# Replacements in an antibody Fv against a BMC domain-containing protein

The target is a BMC domain-containing protein from Bacillota.

Target sequence: MKGTALGLIETVGLTAAVTALDAACKTADVTLVGYEKVIGAGKAVSVAIQVVGEVAAVQAAVNAGAAAGGRVGKVLAARVIPRPHEEVDQLIKKFEKNLKKEEKKEE

Starting heavy and light variable domains, each numbered sequentially: VH: QVQLQESGPGLVKPSETLSVTCTVSGGEVSEFLIAWGWIRQPPGKGLEWIGSIIHEGLTYYNPSLKSRVTISVDTSKNQFSLKLSSVTAADTAVYYCARARVIVRPRRGGLFSSAIKHWGQGTLVTVSS VL: DIQMTQSPSTLSASVGDSVTITCRASQSISSYLAWYQQKPGKAPKLLIYKASTLRSGVPSRFSGSGSGTEFTLTISSLQPDDFATYYCQQNYNYPYTFGQGTKLEIK

Co-folded model of the target and the binder:
């Protein structure tokens, strides 16, 4: 179990997502544990990034990430879940497994 | 599966702009959390990192090249490009494009490139009168 | 800028020998170091990343070690295919920098 909070930032498009993640990680000690690209109605693309850490770190990271993302694009959502369910721990394990799969594909 | 191929001018005159394009196949230049980079190697010499682009608006350039470098992405052609202005003979090199994953480091903040697993074949650009 | 100093610049060895190439960083780079092999007229090929992790498909006679400022690449039981130029590279901080290279020649 790492950290006590989950942070979520959802943006329109990749540029805002990368900018939000960069700012979040520069601001506080948080760990990227997932992201999802979502294609909605009308082929709109959103990206949701997921970070974990101590509650205060995650709050700072999400605030800074949402602000930075909002300066270059649209932020659809920014949320902090202070005491995530055990399902979030399984999400973290799934993301780590997916990263290893991506490394194998590149080899 | 991902393949990178450079195309460049071969010969560029001093003071002009050198332009090299990298075509990506087996993957997309818009892939999330990928750093697309440029490295060069003067004939018979070592390797120099020129810069990288993660997405439009998030670029990193070698300070040794200062403001002469521009790296850009064209998603419609699945390409990324290097422009180097005001070239001299010192800019004669084989130019390589590269793909690396983005890493997020604990406590360092920000985004960095992994080691480079995918390189293009390289294209020689000569700066000569 | 983080300077990477490789030694030796040239190394002569015979098939079957074991050789070691060293790379020193001007400041700590933790374990953010890669080793590349390059043959004439070809692009560099990644052998080792994160200082000691072999890329899939790289023979086990290649090994890397070190952290901080001192790193080594060891090639045990040299094969004809191993005669090439080797570069280290740090990916700890911008700008990313390479060592000047080590040419491994057949004796």
């Amino acid at each position: 179990m790492k950290g006590t909070a989950l942070g979520l930032i959802e943006t329109v498009g990749l540029t805002a997502a990368v900018t939000a993640l960069d700012a979040a990680c520069k601001t506080a000690d948080v760990t990227l544990v997932g992201y999802e690209k979502v294609i909605g109605a009308g082929k709109a693309v959103s990206v949701a990034i997921q970070v974990v850490g101590e509650v205060a770190a995650v709050q700072a990271a999400v605030n800074a990430g949402a602000a930075a993302g909002g300066r270059v694009g649209k932020v659809l959502a920014a949320r902090v879940i202070p005491r995530p369910h055990e399902e979030v721990d399984q999400l973290i394990k799934k993301f780590e497994k997916n990263l290893k799969k991506e490394e194998k594909k590149e080899e | 599966q991902v393949q990178l191929q450079e195309s460049g001018p071969g010969l560029v005159k001093p003071s002009e702009t050198l332009s090299v394009t990298c075509t990506v196949s087996g993957g997309e230049v818009s892939e999330f959390l990928i750093a697309w980079g440029w490295i060069r190697q003067p004939p018979g010499k070592g390797l120099e990192w020129i810069g990288s682009i993660i997405h439009e608006g998030l670029t990193y350039y070698n300070p040794s090249l200062k403001s002469r470098v521009t790296i850009s992405v064209d998603t419609s052609k699945n390409q990324f490009s290097l422009k180097l202005s005001s070239v001299t003979a010192a800019d004669t090199a084989v130019y390589y494009c590269a793909r690396a994953r983005v890493i997020v480091r604990p406590r360092r903040g920000g985004l960095f490139s992994s080691a480079i697993k995918h390189w293009g074949q390289g294209t020689l650009v000569t700066v000569s009168s | 800028d983080i300077q990477m100093t490789q030694s030796p610049s040239t190394l002569s060895a015979s098939v079957g020998d074991s050789v070691t190439i060293t790379c020193r960083a001007s400041q700590s780079i933790s374990s953010y170091l890669a080793w590349y092999q390059q043959k004439p007229g070809k692009a560099p090929k990644l052998l080792i990343y994160k200082a000691s992790t072999l890329r899939s498909g790289v023979p086990s006679r290649f090994s890397g070690s070190g952290s901080g400022t001192e790193f080594t690449l060891t090639i045990s039981s040299l094969q004809p295919d191993d005669f090439a130029t080797y570069y280290c590279q740090q990916n700890y901080n911008y700008p990313y920098t390479f060592g000047q290279g080590t040419k491994l020649e057949i004796k």

All structures here, and all judgments of whether binding rises, falls or holds steady, are computed rather than measured.

## Heavy L111H

Carrying heavy L111H, the binder is predicted to bind far worse than the starting design, which remains the current lead. In CDR-H3, heavy L111 lies against the target's helical residues L21 and D22, with a backbone hydrogen bond to D22. Histidine yields no reliable bound structure. Its polar ring probably substitutes poorly for leucine against the greasy side chain of target L21.

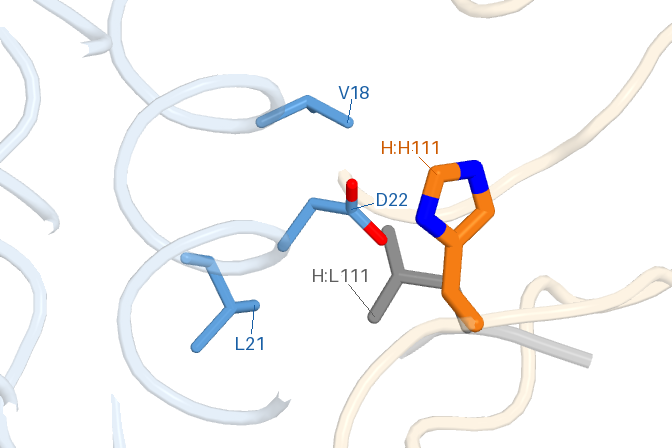
Heavy L111H near target V18, L21 and D22, with the old side chain gray, the new one orange and target residues blue. Throughout, dashed lines are the polar contacts of just the one model drawn; some don't hold up in repeat predictions, and the text doesn't count them.

## Heavy F32I

The heavy F32I mutant looks like a large step backward in predicted binding. Heavy F32, in CDR-H1, nestles among target L14, A17 and V18 on a helix and Y35, V47 and I49 on strands. With isoleucine, the complex cannot be placed with confidence. Hydrophobicity alone seems insufficient: this pocket probably needs the size and flat shape of a phenyl ring.

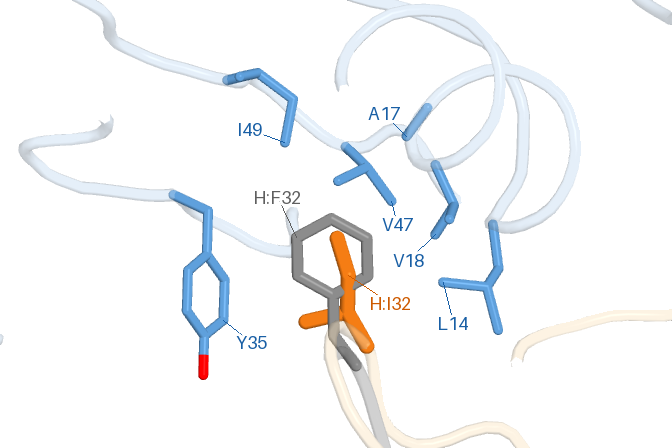
Heavy F32I among target L14, A17, V18, Y35, V47 and I49.

## Heavy G109Y

Think of heavy G109Y as a roughly neutral replacement for predicted binding. This CDR-H3 glycine only grazes target C25 and K26. Tyrosine rests against the target's loop residues A28 and D29, but heavy R107 loses its own packing on D29. The gain and loss may cancel, and the current lead is unchanged.

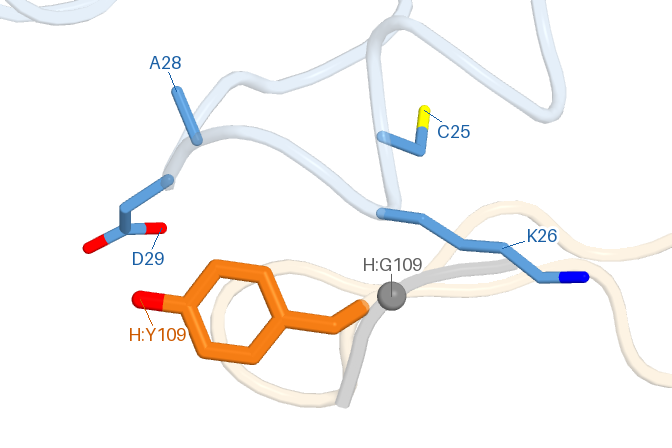
Heavy G109Y near target C25, K26, A28 and D29.

## Heavy F32G

With heavy F32G, predicted binding deteriorates sharply relative to the current lead. Glycine removes the entire side chain that bridges the target's helix and strands, and no dependable bound arrangement emerges. The likely cost is an unfilled hydrophobic pocket, perhaps compounded by a more flexible CDR-H1.

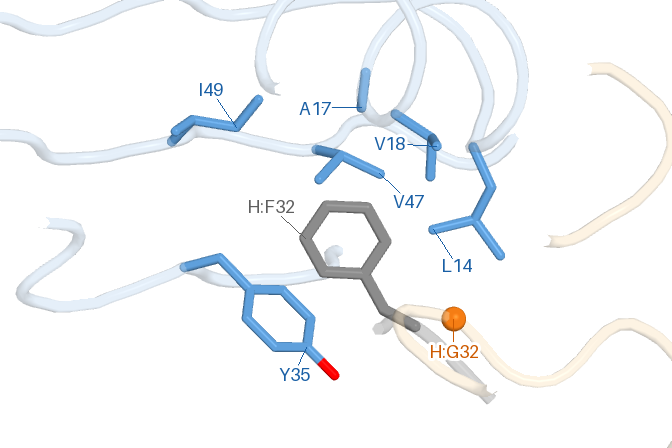
Heavy F32G with target L14, A17, V18, Y35, V47 and I49.

## Heavy F32Y

The heavy F32Y variant is modelled as a far worse binder than the current lead. Tyrosine keeps the ring and adds only a hydroxyl, yet its placement on the target is uncertain. A plausible reading is that the pocket around target L14, V18 and V47 has neither room nor a hydrogen-bonding partner for that polar tip.

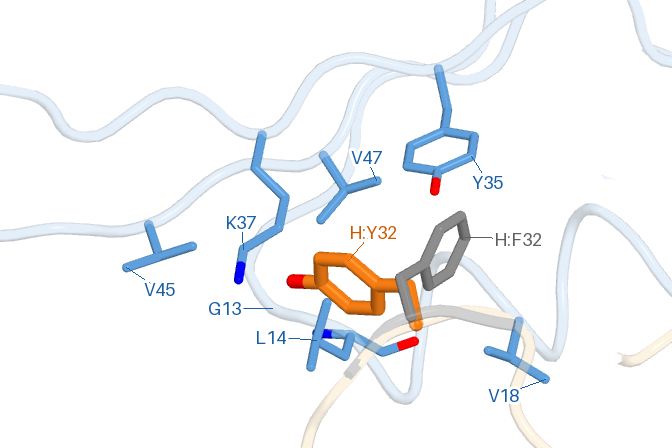
Heavy F32Y laid onto the earlier design's pose, near target L14, V18, Y35, K37, V45 and V47.

## Heavy F32S

When introduced into this binder, heavy F32S is predicted to impair binding severely. Serine is both small and polar, so it should replace little of the ring's contact with target L14, V18 and Y35. There is no trustworthy bound structure in which to check that inference, and phenylalanine stays.

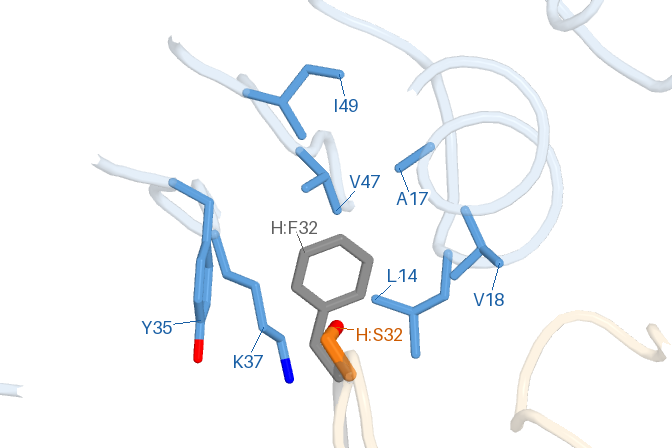
Heavy F32S laid onto the earlier design's pose, near target L14, A17, V18, Y35, V47 and I49.

## Heavy R107A

Carrying heavy R107A, the binder is expected to bind much like the current lead. The CDR-H3 arginine lies against target D29 and forms a salt bridge with it, whereas alanine makes a backbone hydrogen bond to the same residue. The charge pair appears dispensable, perhaps because water competes for it or the backbone bond compensates. The replacement is not carried forward.

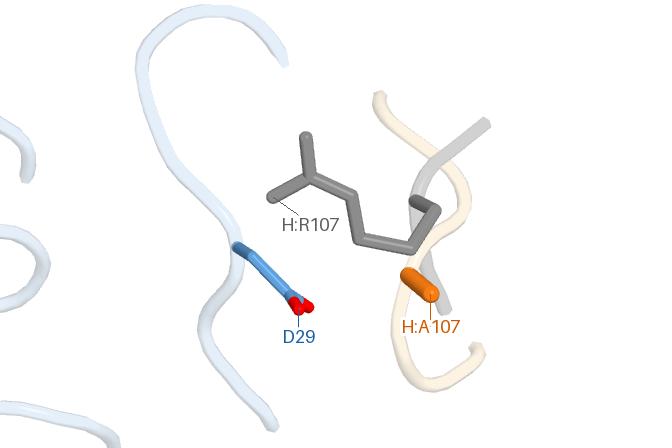
Heavy R107A beside target D29.

## Heavy Y60N

The heavy Y60N mutant looks like a wash for predicted binding. Heavy Y60, in CDR-H2, only brushes target D22, and asparagine makes no consistent contact. Elsewhere, heavy K117 gains a hydrogen bond to the backbone of target E107, without evident benefit. The tyrosine seems peripheral to the interface, and the current lead stands.

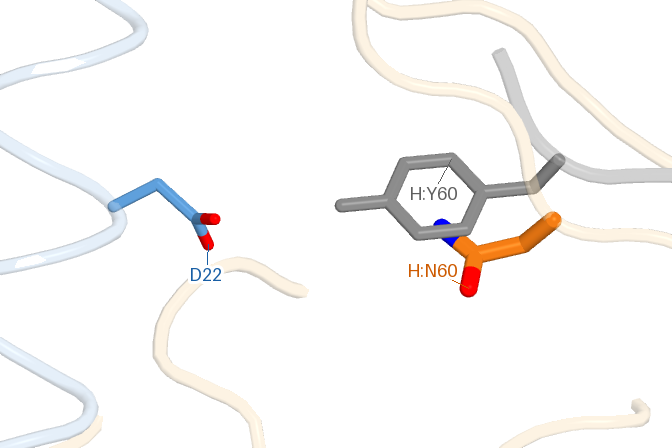
Heavy Y60N near target D22.

## Heavy F32L

Think of heavy F32L as a major downgrade to predicted binding. Leucine is a common hydrophobic stand-in for phenylalanine, but here it gives no credible bound structure. Its shorter, branched side chain presumably cannot span the pocket from target L14 and V18 across to V47 and I49 as the ring does.

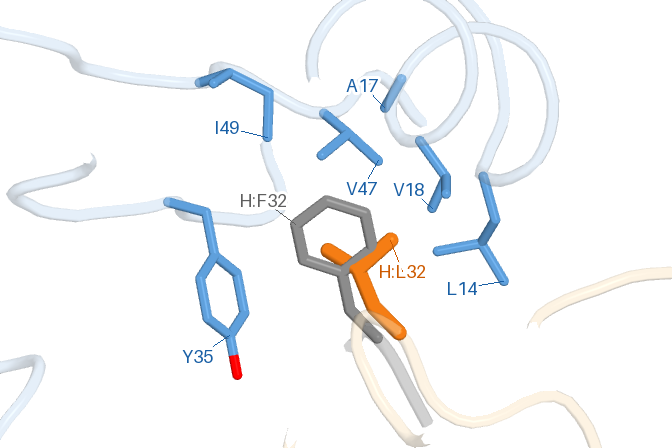
Heavy F32L among target L14, A17, V18, Y35, V47 and I49.

## Heavy G110D

With heavy G110D, computed binding falls far below that of the current lead. This CDR-H3 glycine skims target D22, C25 and K26, and with aspartate the binding mode is unresolved. Although target K26 offers a positive charge, the new carboxylate may be repelled by target D22. The loop may also need glycine's compactness or backbone freedom.

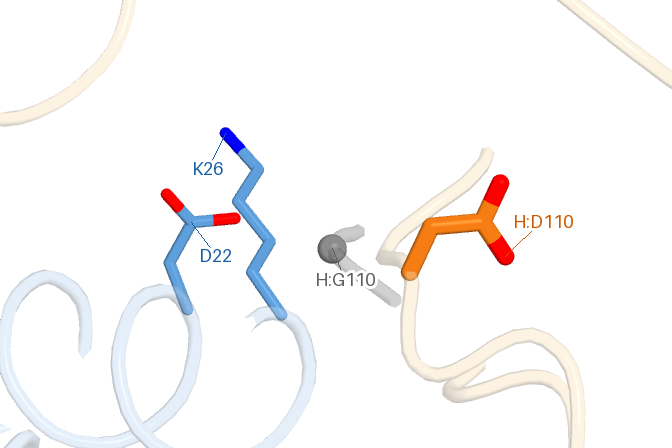
Heavy G110D near target D22 and K26.

## Heavy F32V

The heavy F32V variant looks, in the predictions, like a much worse binder than the current lead. No convincing complex results. Valine branches close to the backbone and is shorter than isoleucine, so it probably leaves much of the pocket lined by target Y35, V47 and I49 empty.

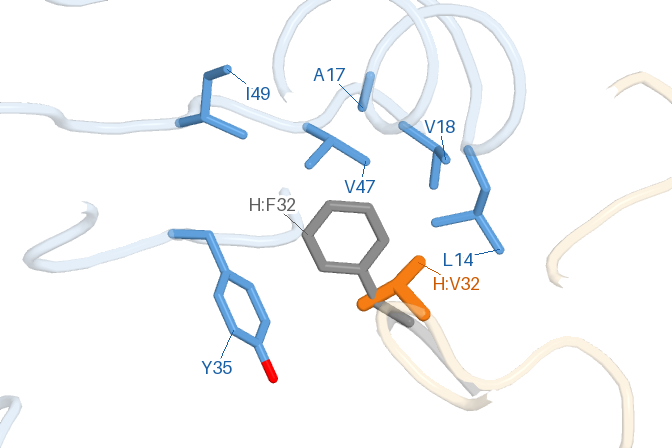
Heavy F32V laid onto the earlier design's pose, among target L14, A17, V18, Y35, V47 and I49.

## Heavy G57A

When introduced into this binder, heavy G57A improves predicted binding, and this candidate becomes the current lead. The CDR-H2 glycine has no persistent target contact, while alanine settles against T15 on the target's helix. The added methyl group may fill a small gap and steady the loop.

Other contacts shift too. Heavy H55 gains a backbone hydrogen bond to target T15, heavy R101 meets target E103, and heavy R108 hydrogen-bonds to the backbone of target T27, while heavy R107 stops packing against target D29. The benefit may therefore extend beyond the methyl's own contact.

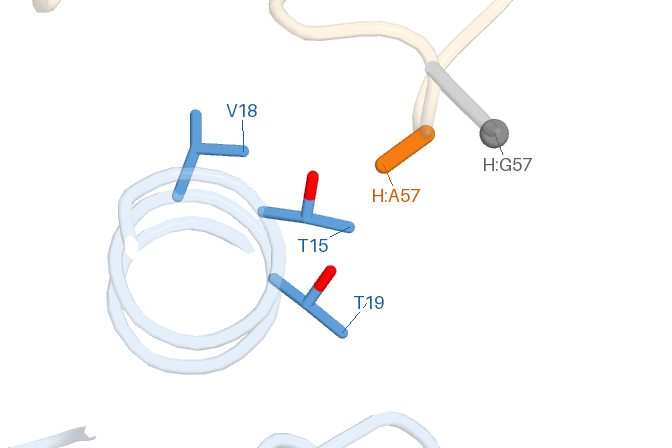
Heavy G57A near target T15, V18 and T19.

## Heavy P106I

Carrying heavy P106I, the binder is predicted to bind far worse than the current lead, which now contains heavy A57. The CDR-H3 proline makes only glancing contact with target D29. Isoleucine packs against target D29 and T31, and a like-charge approach between heavy E31 and target E102 disappears.

However, heavy L33 loses contact with target L21, and heavy H55 loses its backbone hydrogen bond to target T15. Proline may hold the loop in a shape that seats the rest of the binder, a role that extra local contact does not replace.

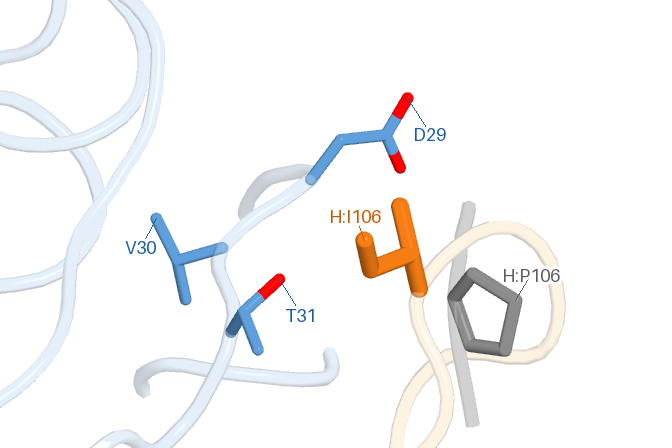
Heavy P106I near target D29, V30 and T31.

## Heavy G110D in the heavy A57 background

Added to the current lead, heavy G110D looks like a large step backward in predicted binding. Glycine still sits lightly against target D22, C25 and K26, and aspartate again leaves the complex poorly defined. The same result in both backgrounds suggests a local problem of charge, space or loop geometry.

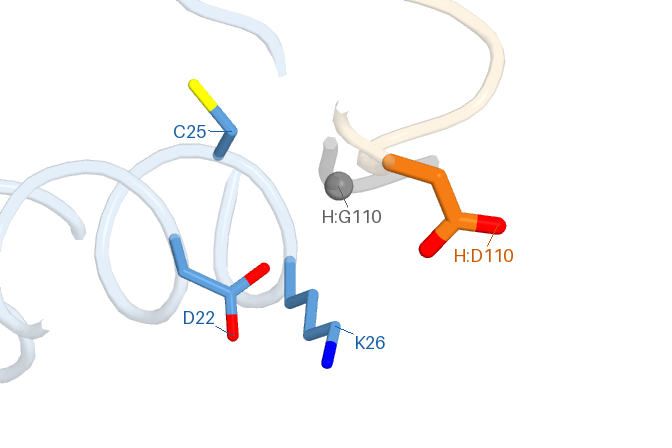
Heavy G110D near target D22, C25 and K26.

## Light Y49F

Think of light Y49F as neutral for predicted binding. This framework position just reaches target E107 with either tyrosine or phenylalanine, so the hydroxyl seems to add little in this background. Heavy E31 also ceases to sit near the like charge of target E102, with no clear payoff. The current lead keeps tyrosine.

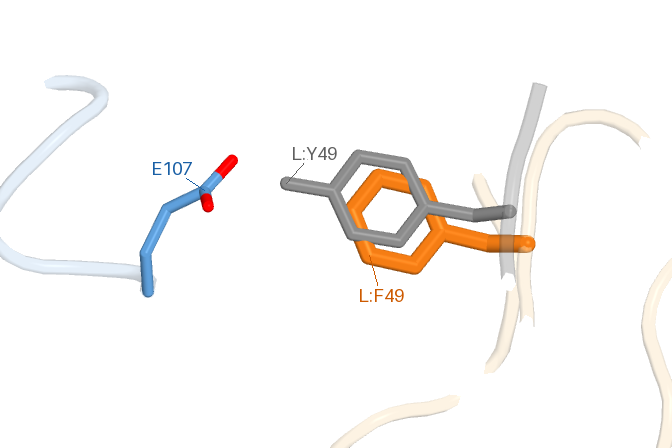
Light Y49F beside target E107.

## Heavy F32M

With heavy F32M, predicted binding deteriorates greatly relative to the current lead. Methionine keeps contact with target L14, A17, V18, Y35 and V47 but loses I49. Heavy H55 trades its backbone hydrogen bond to target T15 for packing and a different hydrogen bond there. Heavy R107 regains packing on target D29, while heavy R108 loses its bond to the target T27 backbone.

A flexible chain can evidently touch most of the pocket's lining, but it probably fills the space less well than a rigid, flat ring. Phenylalanine is retained.

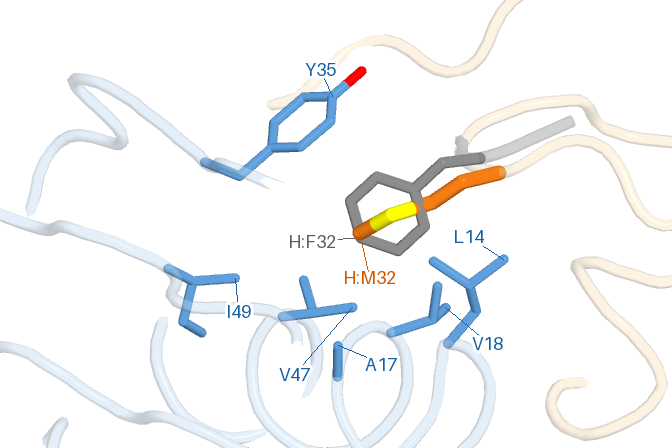
Heavy F32M among target L14, A17, V18, Y35, V47 and I49.

## Heavy H55T

The heavy H55T variant is predicted to be a better binder than the current lead, and it takes over with heavy A57 retained. In CDR-H2, histidine lies against target L14 and V18 and has a backbone hydrogen bond to T15. Threonine keeps that packing but not the bond, so these contacts alone do not explain the gain. A smaller side chain with a methyl group may simply fit this nonpolar helix face more comfortably.

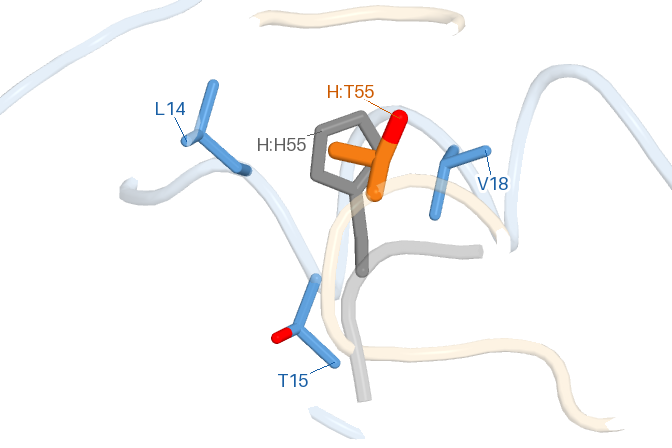
Heavy H55T near target L14, T15 and V18.

## The final design

The best candidate overall carries heavy H55T/G57A. It is predicted to bind far better than the starting design, although confidence in its modelled interface is only moderate.

Final sequences: VH: QVQLQESGPGLVKPSETLSVTCTVSGGEVSEFLIAWGWIRQPPGKGLEWIGSIITEALTYYNPSLKSRVTISVDTSKNQFSLKLSSVTAADTAVYYCARARVIVRPRRGGLFSSAIKHWGQGTLVTVSS VL: DIQMTQSPSTLSASVGDSVTITCRASQSISSYLAWYQQKPGKAPKLLIYKASTLRSGVPSRFSGSGSGTEFTLTISSLQPDDFATYYCQQNYNYPYTFGQGTKLEIK

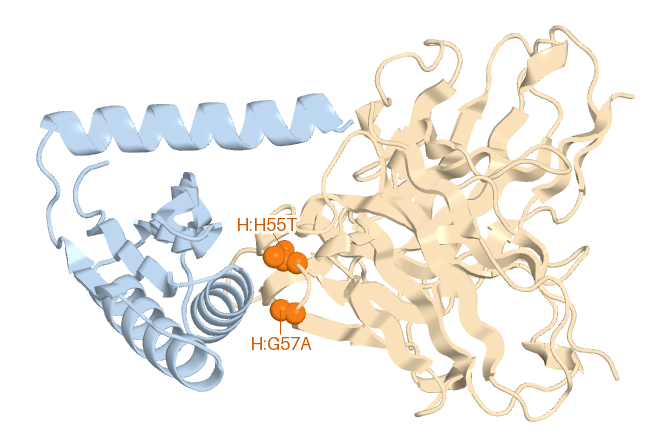
The final complex, with the target pale blue, the binder pale orange and the side chains that differ from the start shown as orange spheres.

## What this target wants from a binder

Above all, the predictions favor phenylalanine at heavy 32, in the pocket formed by target L14, A17, V18, Y35, V47 and I49. Smaller, aliphatic and hydroxyl-bearing alternatives all fare far worse. They also favor leucine over histidine at heavy 111, against target L21, D22 and C25. Heavy L33, L58 and V104 extend this largely nonpolar interface, though they are untested.

Along the target's helix, compact side chains are favored in CDR-H2: threonine at heavy 55 against target L14 and V18, and alanine at heavy 57 against target T15. At the target's acidic C-terminal end, heavy R99 and R101 form modelled salt bridges with E106, which suggests keeping positive charge there, although no replacement tests this.

Heavy 60, 107 and 109 and light 49 each tolerate the replacement tried, without predicted gain. In CDR-H3, the predictions favor keeping heavy P106 and G110 and avoiding isoleucine and aspartate at those respective positions. Both residues make little contact with the target, yet replacing them is predicted to cost a great deal of binding.